The target is an EthD domain-containing protein from leotiomyceta, a group of fungi; the sequence shown may be just one domain of it.

Target sequence: MPQLLRMTLLMKRKEGMSVEEFRRYWAEVHAAKFLSVSLVKDHLVKYQRFYSLLELVSSASSRNFHTPSVFRMDEFDGGAEFWAESMEDLEAVFASQEYYEKVYLDEDNFLDREKSRTLIGWEDVSL

The starting design is a 63-residue minibinder: MKLEPFTFTFEDREGKRKTVTLQVPVDEKSIIVRFTKDGRLYLLIAIRDGDKIHPVLLFLLSD

Here is the predicted structure of the unmutated complex.
């Protein structure tokens, strides 16, 4: 019954960065900076990261990966997922000076913001 | 409250580049603005750093 707002950031790595460098930087440096933002624990219900399967992306040039279908695989390197009770909770975190100083500025070290995308919606749990 | 114009460019859901000019508070560092473009409602979250405003997140809330 409780319906959560879910935001997904789909991320493309910075030009010239290897996938291994991207994953290491994100897991070992950037994620800790996000979690250090004091407002995160007060406003977010859940935070998760996922990484694209590089072997599947590399295999995208193979016949099986590029089968013309309704659901084609995109070329993002991974994503972050955020759950909140309201849009105001997301605003509190992402419009904060602490987020800007600790997280936003650090994105230049490993992300291509222009090629990254955002999706937001209500979560509907069937199970 | 004093407002200033802020112009920024974004890609809509069809991949077309759009430019909008918004009225934003001159003294606020945290900027949260709803606006309509081409019949669609958007939410911009942005941060002011000195004389620059940095878009942080842009959501399409409704068609």
């Amino acid at each position: 019954m409780p319906q959560l707002l879910r935001m997904t950031l789909l991320m493309k790595r910075k030009e010239g960065m290897s996938v291994e460098e991207f994953r290491r930087y994100w897991a070992e440096v950037h994620a800790a900076k996000f979690l250090s933002v004091s407002l995160v624990k007060d406003h977010l219900v859940k935070y998760q990261r996922f990484y694209s399967l590089l072997e599947l992306v590399s295999s995208a040039s193979s016949r099986n990966f590029h089968t013309p279908s309704v659901f084609r695989m995109d070329e993002f390197d991974g994503g972050a997922e955020f759950w909140a009770e309201s849009m105001e909770d997301l605003e509190a975190v992402f419009a904060s000076q602490e987020y800007y100083e600790k997280v936003y500025l650090d994105e230049d070290n490993f992300l291509d913001r222009e090629k990254s995308r955002t999706l937001i919606g209500w979560e509907d749990v069937s199970l | 409250m004093k407002l200033e114009p802020f112009t920024f460019t974004f890609e809509d859901r069809e991949g077309k580049r759009k430019t909008v000019t918004l009225q934003v508070p001159v003294d606020e560092k945290s900027i949260i603005v709803r606006f309509t473009k081409d019949g669609r409602l958007y939410l911009l979250i942005a941060i002011r750093d000195g004389d620059k405003i940095h878009p942080v997140l842009l959501f399409l809330l409704s068609d």

The site combines helical target residues (M87, E91, F94, A95, Q97, Y99, Y100, Y104), strand residues (M7, L9, R117, T118, I120) and the loop residue S96. The binder faces it mainly with its third, fourth and fifth strands. All structures here are models, and each mutation's effect on binding is computed rather than measured. Every step mutates the running best, initially the starting design, and is compared with it.

Q: What does I47F, on the binder's fourth strand, do?

A: It is predicted to stabilize the complex greatly. The isoleucine lies against target A95 and Y100, whereas phenylalanine keeps Y100 and trades A95 for S96 and Q97. The broad aromatic ring probably covers this stretch where helix meets loop better than a branched side chain can. The gain comes even though binder F59 loses contact with target M87 and T118. This design becomes the running best.

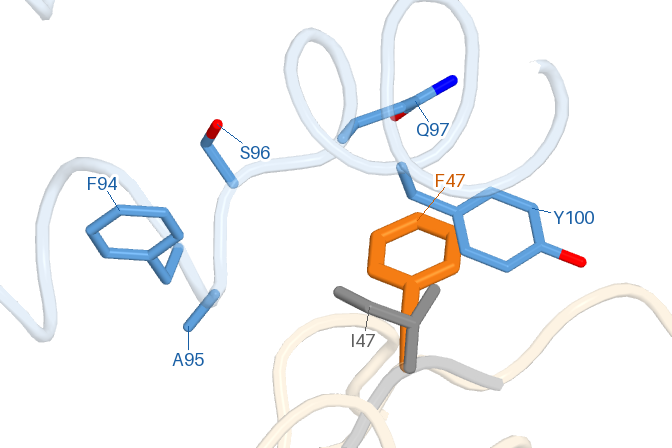
I47F near target F94, A95, S96, Q97 and Y100, with the old side chain gray, the new one orange and target residues blue. The close-ups each come from a single predicted structure, whose polar contacts are dashed; a bond that most other predictions lack is treated as absent in the text.

Q: How does L58H, on the fifth strand, fare?

A: The mutation is predicted to be neutral. Leucine only grazes target T118, while the histidine residue hydrogen-bonds to it through the backbone, and binder E11 forms a salt bridge with target R117. Neither contact brings a clear advantage, and a backbone bond needs no particular side chain. The running best is unchanged.

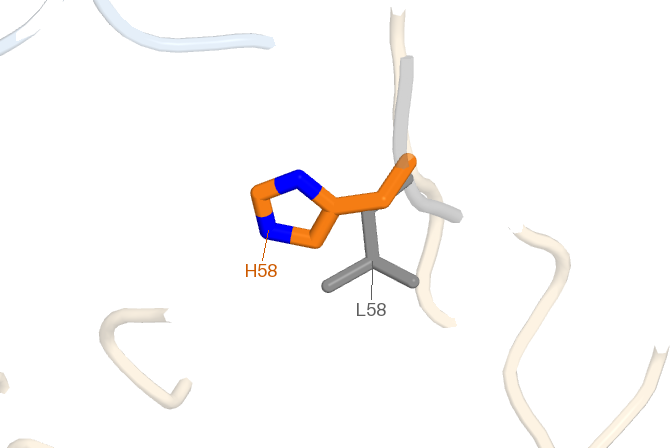
L58H, with no target residue near enough to be drawn.

Q: What follows from P55N, on the same strand?

A: Predicted binding stays about the same. Proline and asparagine both just brush target Y104, so the swap to a polar residue changes little directly. Elsewhere, binder E11 pairs with target R117 and binder F59 regains target T118, without evident benefit. The mutation is not kept.

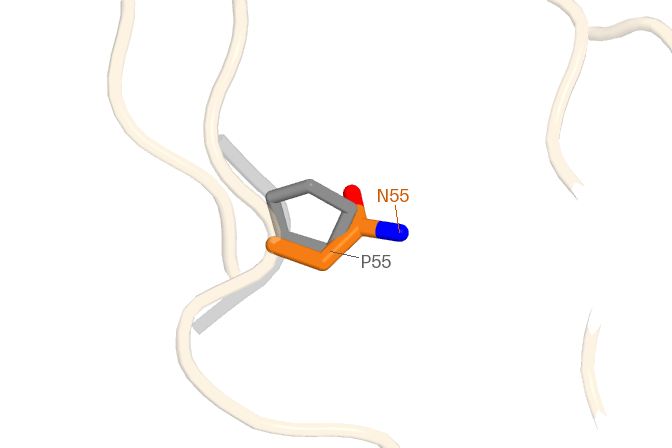
P55N, with no target residue close enough to appear.

Q: What happens when K29R, S30R and F47I are combined?

A: The design is predicted to bind much more weakly. Binder loop position 29 skims target Q97 with either side chain. On the third strand, S30 sits against target A95 and hydrogen-bonds to its backbone; the much longer arginine loses that bond and makes only glancing contact with target E91, A92 and A95. Isoleucine at 47 keeps target Y100 but gives up S96 and Q97. Undoing the first step plausibly explains part of the loss, though the shares cannot be separated. All three are dropped.

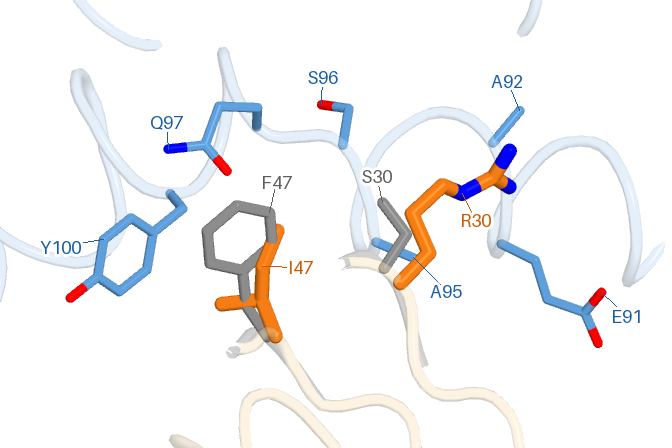
F47I and S30R beside target E91, A92, A95, S96, Q97 and Y100.

Q: What is the effect of L43Y, on the fourth strand?

A: It is expected to hurt. Tyrosine retains the leucine's contacts with target M87 and E91 and adds a hydrogen bond to E91, but binder R34 loses its salt bridge to that glutamate. The new bond may not repay the lost one, or the rigid ring may fit awkwardly here. Leucine stays in the running best.

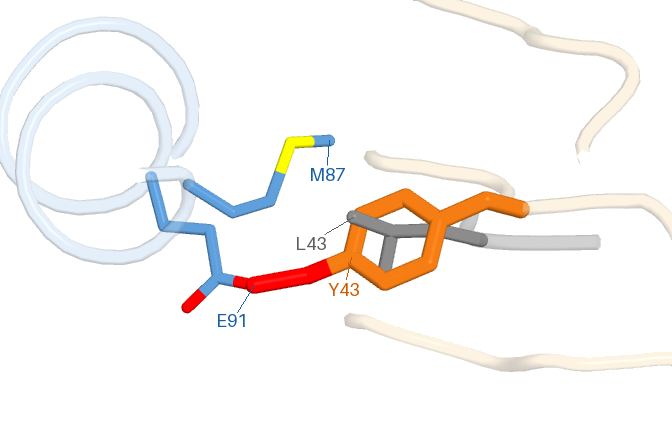
L43Y next to target M87 and E91.

Q: How do P55E, V56F and L57E, consecutive on the fifth strand, turn out?

A: They are predicted to be strongly deleterious, and the variant cannot be placed reliably on the target, so its contacts are unknown. In the running best, V56 nestles against target Y99 and Y104, and L57 against target M7 and F94. A charged glutamate would suit that hydrophobic patch poorly, and phenylalanine could crowd the tyrosines, but no single mutation can be blamed. None is carried forward.

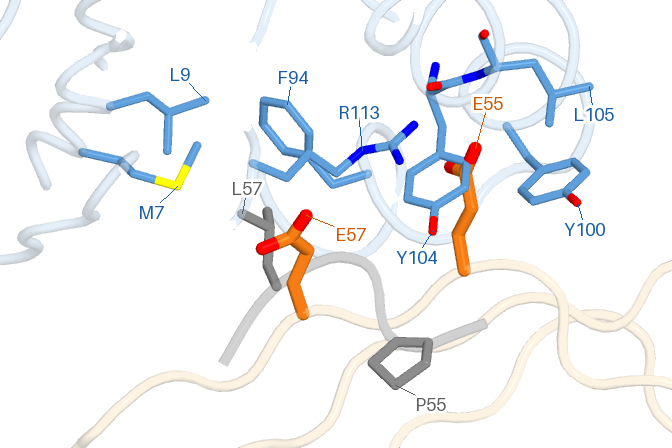
L57E and P55E, laid onto the earlier design's pose, with target M7, L9, F94, Y100, Y104, L105 and R113.

Q: What comes of S30V, I32R and K37A, all on the third strand?

A: The set is predicted to destabilize the complex severely, and no dependable binding arrangement emerges. Valine lacks the hydroxyl with which S30 presumably bonds to the backbone of target A95. Arginine puts a long, charged chain where I32 fits against target E91 and A95, and the nearby acid evidently does not rescue the set. K37 has no consistent target contact, making the other two likelier causes. The running best stands.

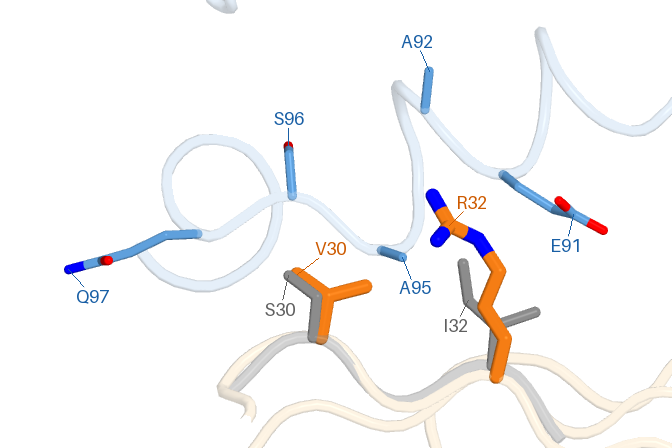
S30V and I32R, overlaid on the earlier design's pose, near target E91, A92, A95, S96 and Q97.

Q: What do E11A, R17I and I32V do together?

A: This variant is inferior by the score. Binder E11, on the first strand, loses its faint contact with target R117, while position 17, on the second, has no lasting target contact either way. Valine at 32, one carbon shorter than isoleucine, still reaches target E91 but no longer A95. That gap may matter, although the other mutations could also affect the binder's fold. The set is discarded.

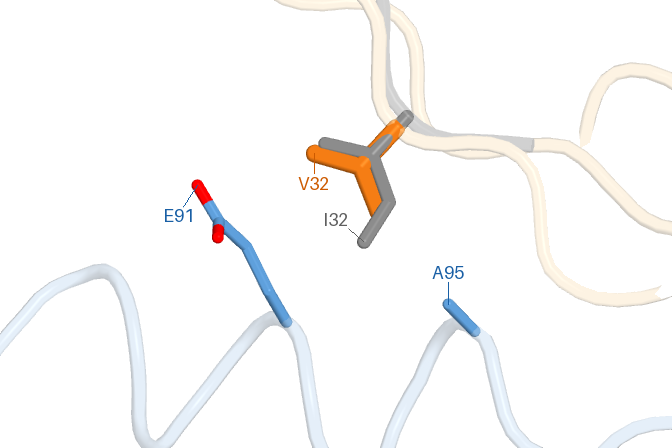
I32V with target E91 and A95.

Q: What results from L43Q, P55N and L58H?

A: Together they are predicted to bind more tightly. Glutamine at 43 exchanges the leucine's contacts with target M87 and E91 for a hydrogen bond to E91, a natural pairing of amide and acid. N55 and H58 stay at the margins, near target Y104 and T118 respectively. Binder F59 regains target M87 and T118 while losing M7, and the salt bridge between binder R34 and target E91 disappears.

Since P55N and L58H are each neutral alone, L43Q is a plausible contributor, but it is never tested by itself and the three may cooperate. Tyrosine at 43 also bonds to E91 and loses the same salt bridge, so that exchange alone explains neither outcome; glutamine's slimmer, flexible shape may be the difference. All three mutations enter the running best.

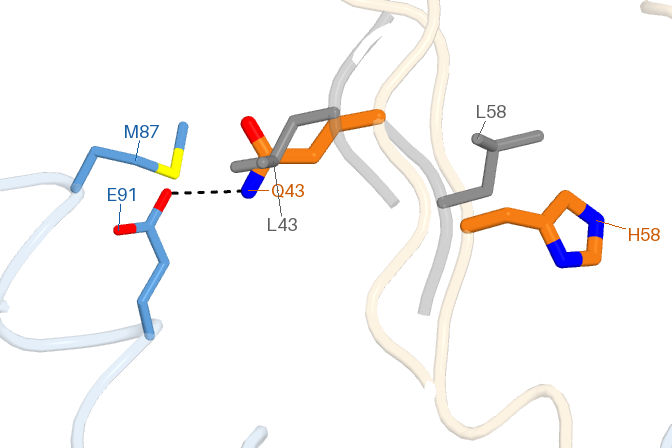
L43Q and L58H, shown with target M87 and E91.

Q: Where do S30A, K37A and Q43L lead?

A: Weaker binding is predicted. Alanine at 30 still touches target A95 but loses the hydrogen bond to its backbone, and position 37 remains without a steady partner. Leucine at 43 gives up the bond to target E91 and returns to target M87. Binder R34 recovers its salt bridge and F59 its contact with target M7, yet these do not compensate. Either lost hydrogen bond, or both, could be responsible. The running best keeps S30, K37 and Q43.

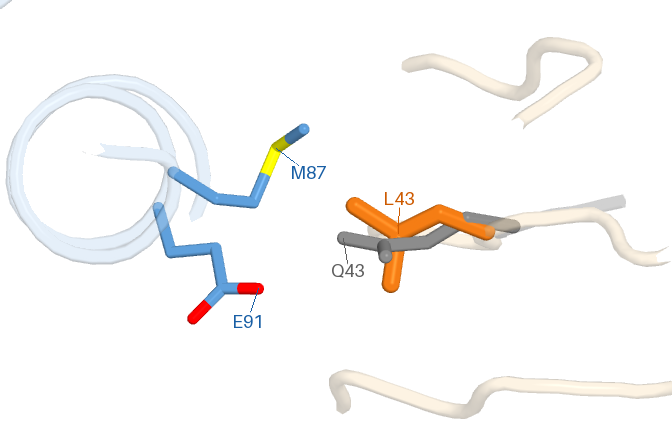
Q43L alongside target M87 and E91.

Q: What is the outcome of F47A, H58F and L60N?

A: They are expected to hurt badly, and the model yields no trustworthy placement. Alanine removes the ring that covers target S96, Q97 and Y100, whereas binder H58 and L60 make only light contact with target T118 and I120. The first step makes F47A the leading suspect, though it is not isolated here. The mutations are set aside.

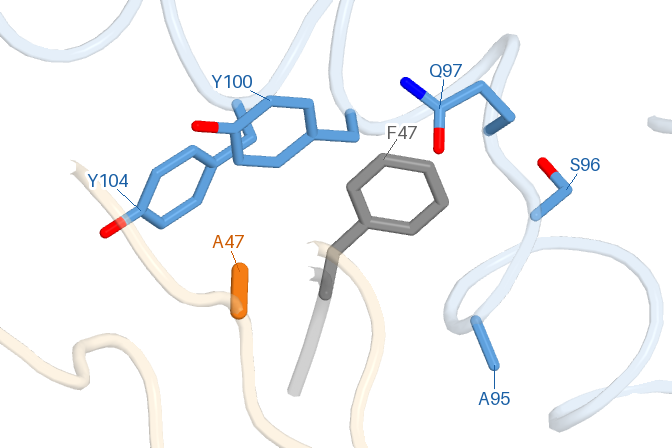
F47A near target A95, S96, Q97, Y100 and Y104.

Q: How does L57M, on the fifth strand, compare?

A: It is predicted to leave binding essentially unchanged. Methionine meets target M7 and F94 just as leucine does, suggesting that this patch accepts either hydrophobic side chain of about this size. Leucine is retained.

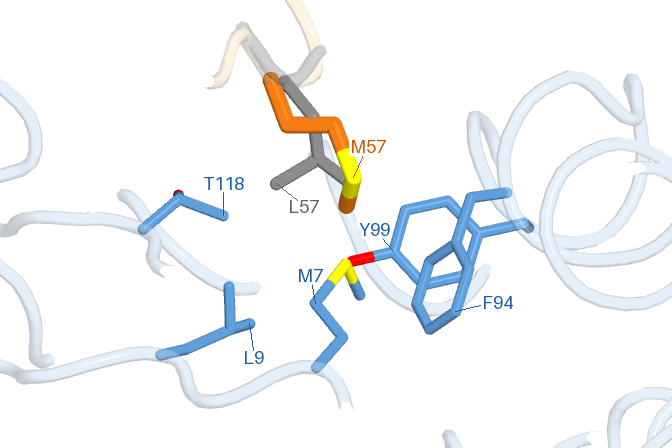
L57M among target M7, L9, F94, Y99 and T118.

Q: What does F59M, further along that strand, do?

A: A large destabilization of the complex is predicted. Phenylalanine spans target M87, T118 and I120; methionine keeps M87 and I120 but misses T118. That contact comes and goes in earlier steps without such a penalty, so the loss of a broad, rigid ring is the likelier explanation. F59 remains.

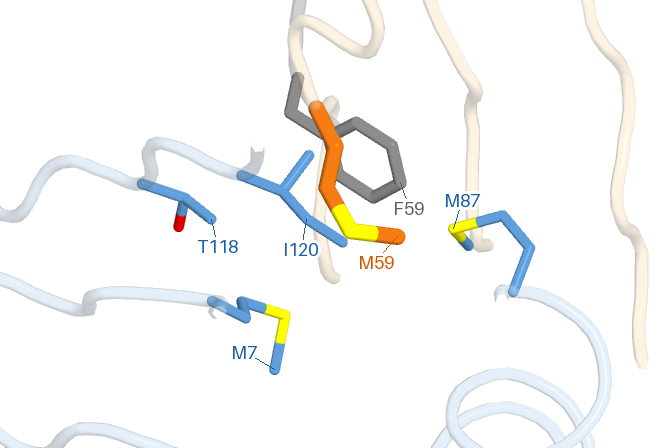
F59M with target M7, M87, T118 and I120.

Q: What happens with V56I, L60V and L61F, again on the fifth strand?

A: The variant is far inferior by the score, with no reliable position on the target. All three mutations preserve hydrophobic character but alter shape. Isoleucine adds bulk where V56 meets target Y99 and Y104, while binder L60 and L61 only graze target I120 and M87. Crowding at 56 is possible, but so is a disturbance at the strand's end. The set is not adopted.

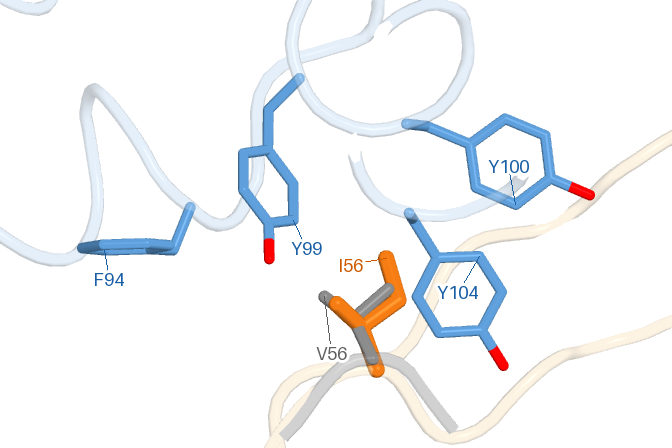
V56I beside target F94, Y99, Y100 and Y104.

Q: What is the effect of N55Q?

A: The mutation is predicted to be highly deleterious, leaving the bound arrangement uncertain. Glutamine is just one methylene longer than asparagine, which hardly meets target Y104, so the contacts do not explain the result. Asparagine stays.

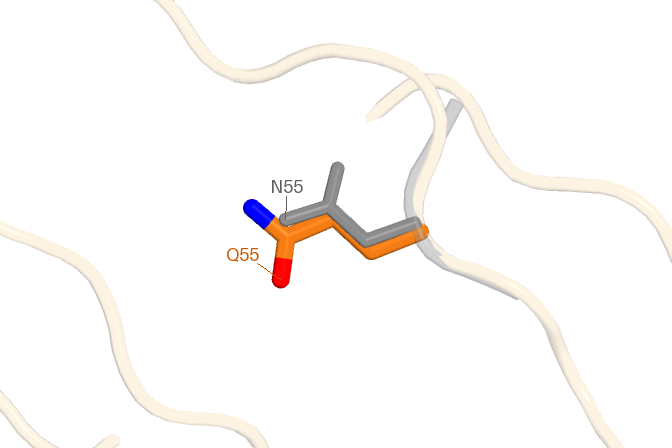
N55Q, laid onto the earlier design's pose, with no target residue within drawing range.

Q: How does N55Y fare?

A: Much weaker binding is predicted, and the variant cannot be positioned with confidence. Again, the slight contact with target Y104 offers no explanation. With compact proline and asparagine tolerated but glutamine and tyrosine not, position 55 may influence the shape of the binder's own strand. The running best is unchanged.

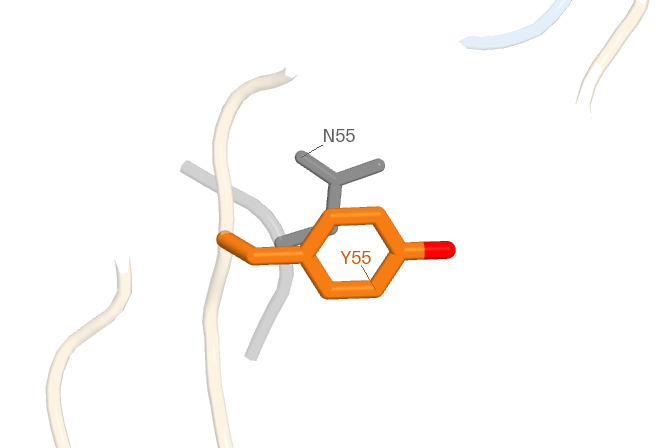
N55Y, superimposed on the earlier design's pose, with no target residue near enough to show.

The best design overall carries L43Q, I47F, P55N and L58H: MKLEPFTFTFEDREGKRKTVTLQVPVDEKSIIVRFTKDGRLYQLIAFRDGDKIHNVLHFLLSD

It is predicted to bind much more tightly than the starting design, and its interface is modelled with confidence.

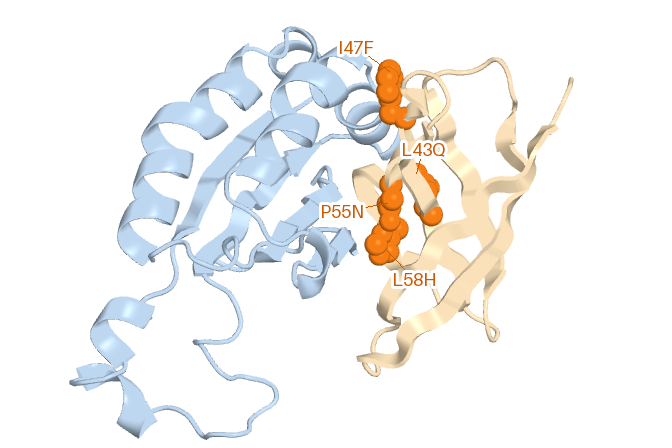
The whole final complex, with the target pale blue, the binder pale orange and the side chains that differ from the start as orange spheres.

Against this target, the predictions favor two aromatic anchors on the binder, each supported by a single mutation: F47 over target S96, Q97 and Y100, and F59 over target M87, T118 and I120. Between them, leucine or methionine at binder 57 suits target M7 and F94. Binder V56 against target Y99 and Y104, and I32 against target E91 and A95, appear worth keeping, though they are changed only in combinations. Binder I45, on target F94 and A95, and D49 and H54, both hydrogen-bonded to target Y100, also carry the interface but are never varied.

Among polar contacts, the predictions lean toward a small hydrogen-bonding serine at binder 30 for the backbone of target A95, and glutamine at 43 for target E91, in company with N55 and H58. They disfavor tyrosine at 43, giving up the ring at 47 or 59, and glutamine or tyrosine at 55. More tentatively, they argue against charged side chains at 30, 32 or 57 and extra bulk at 56.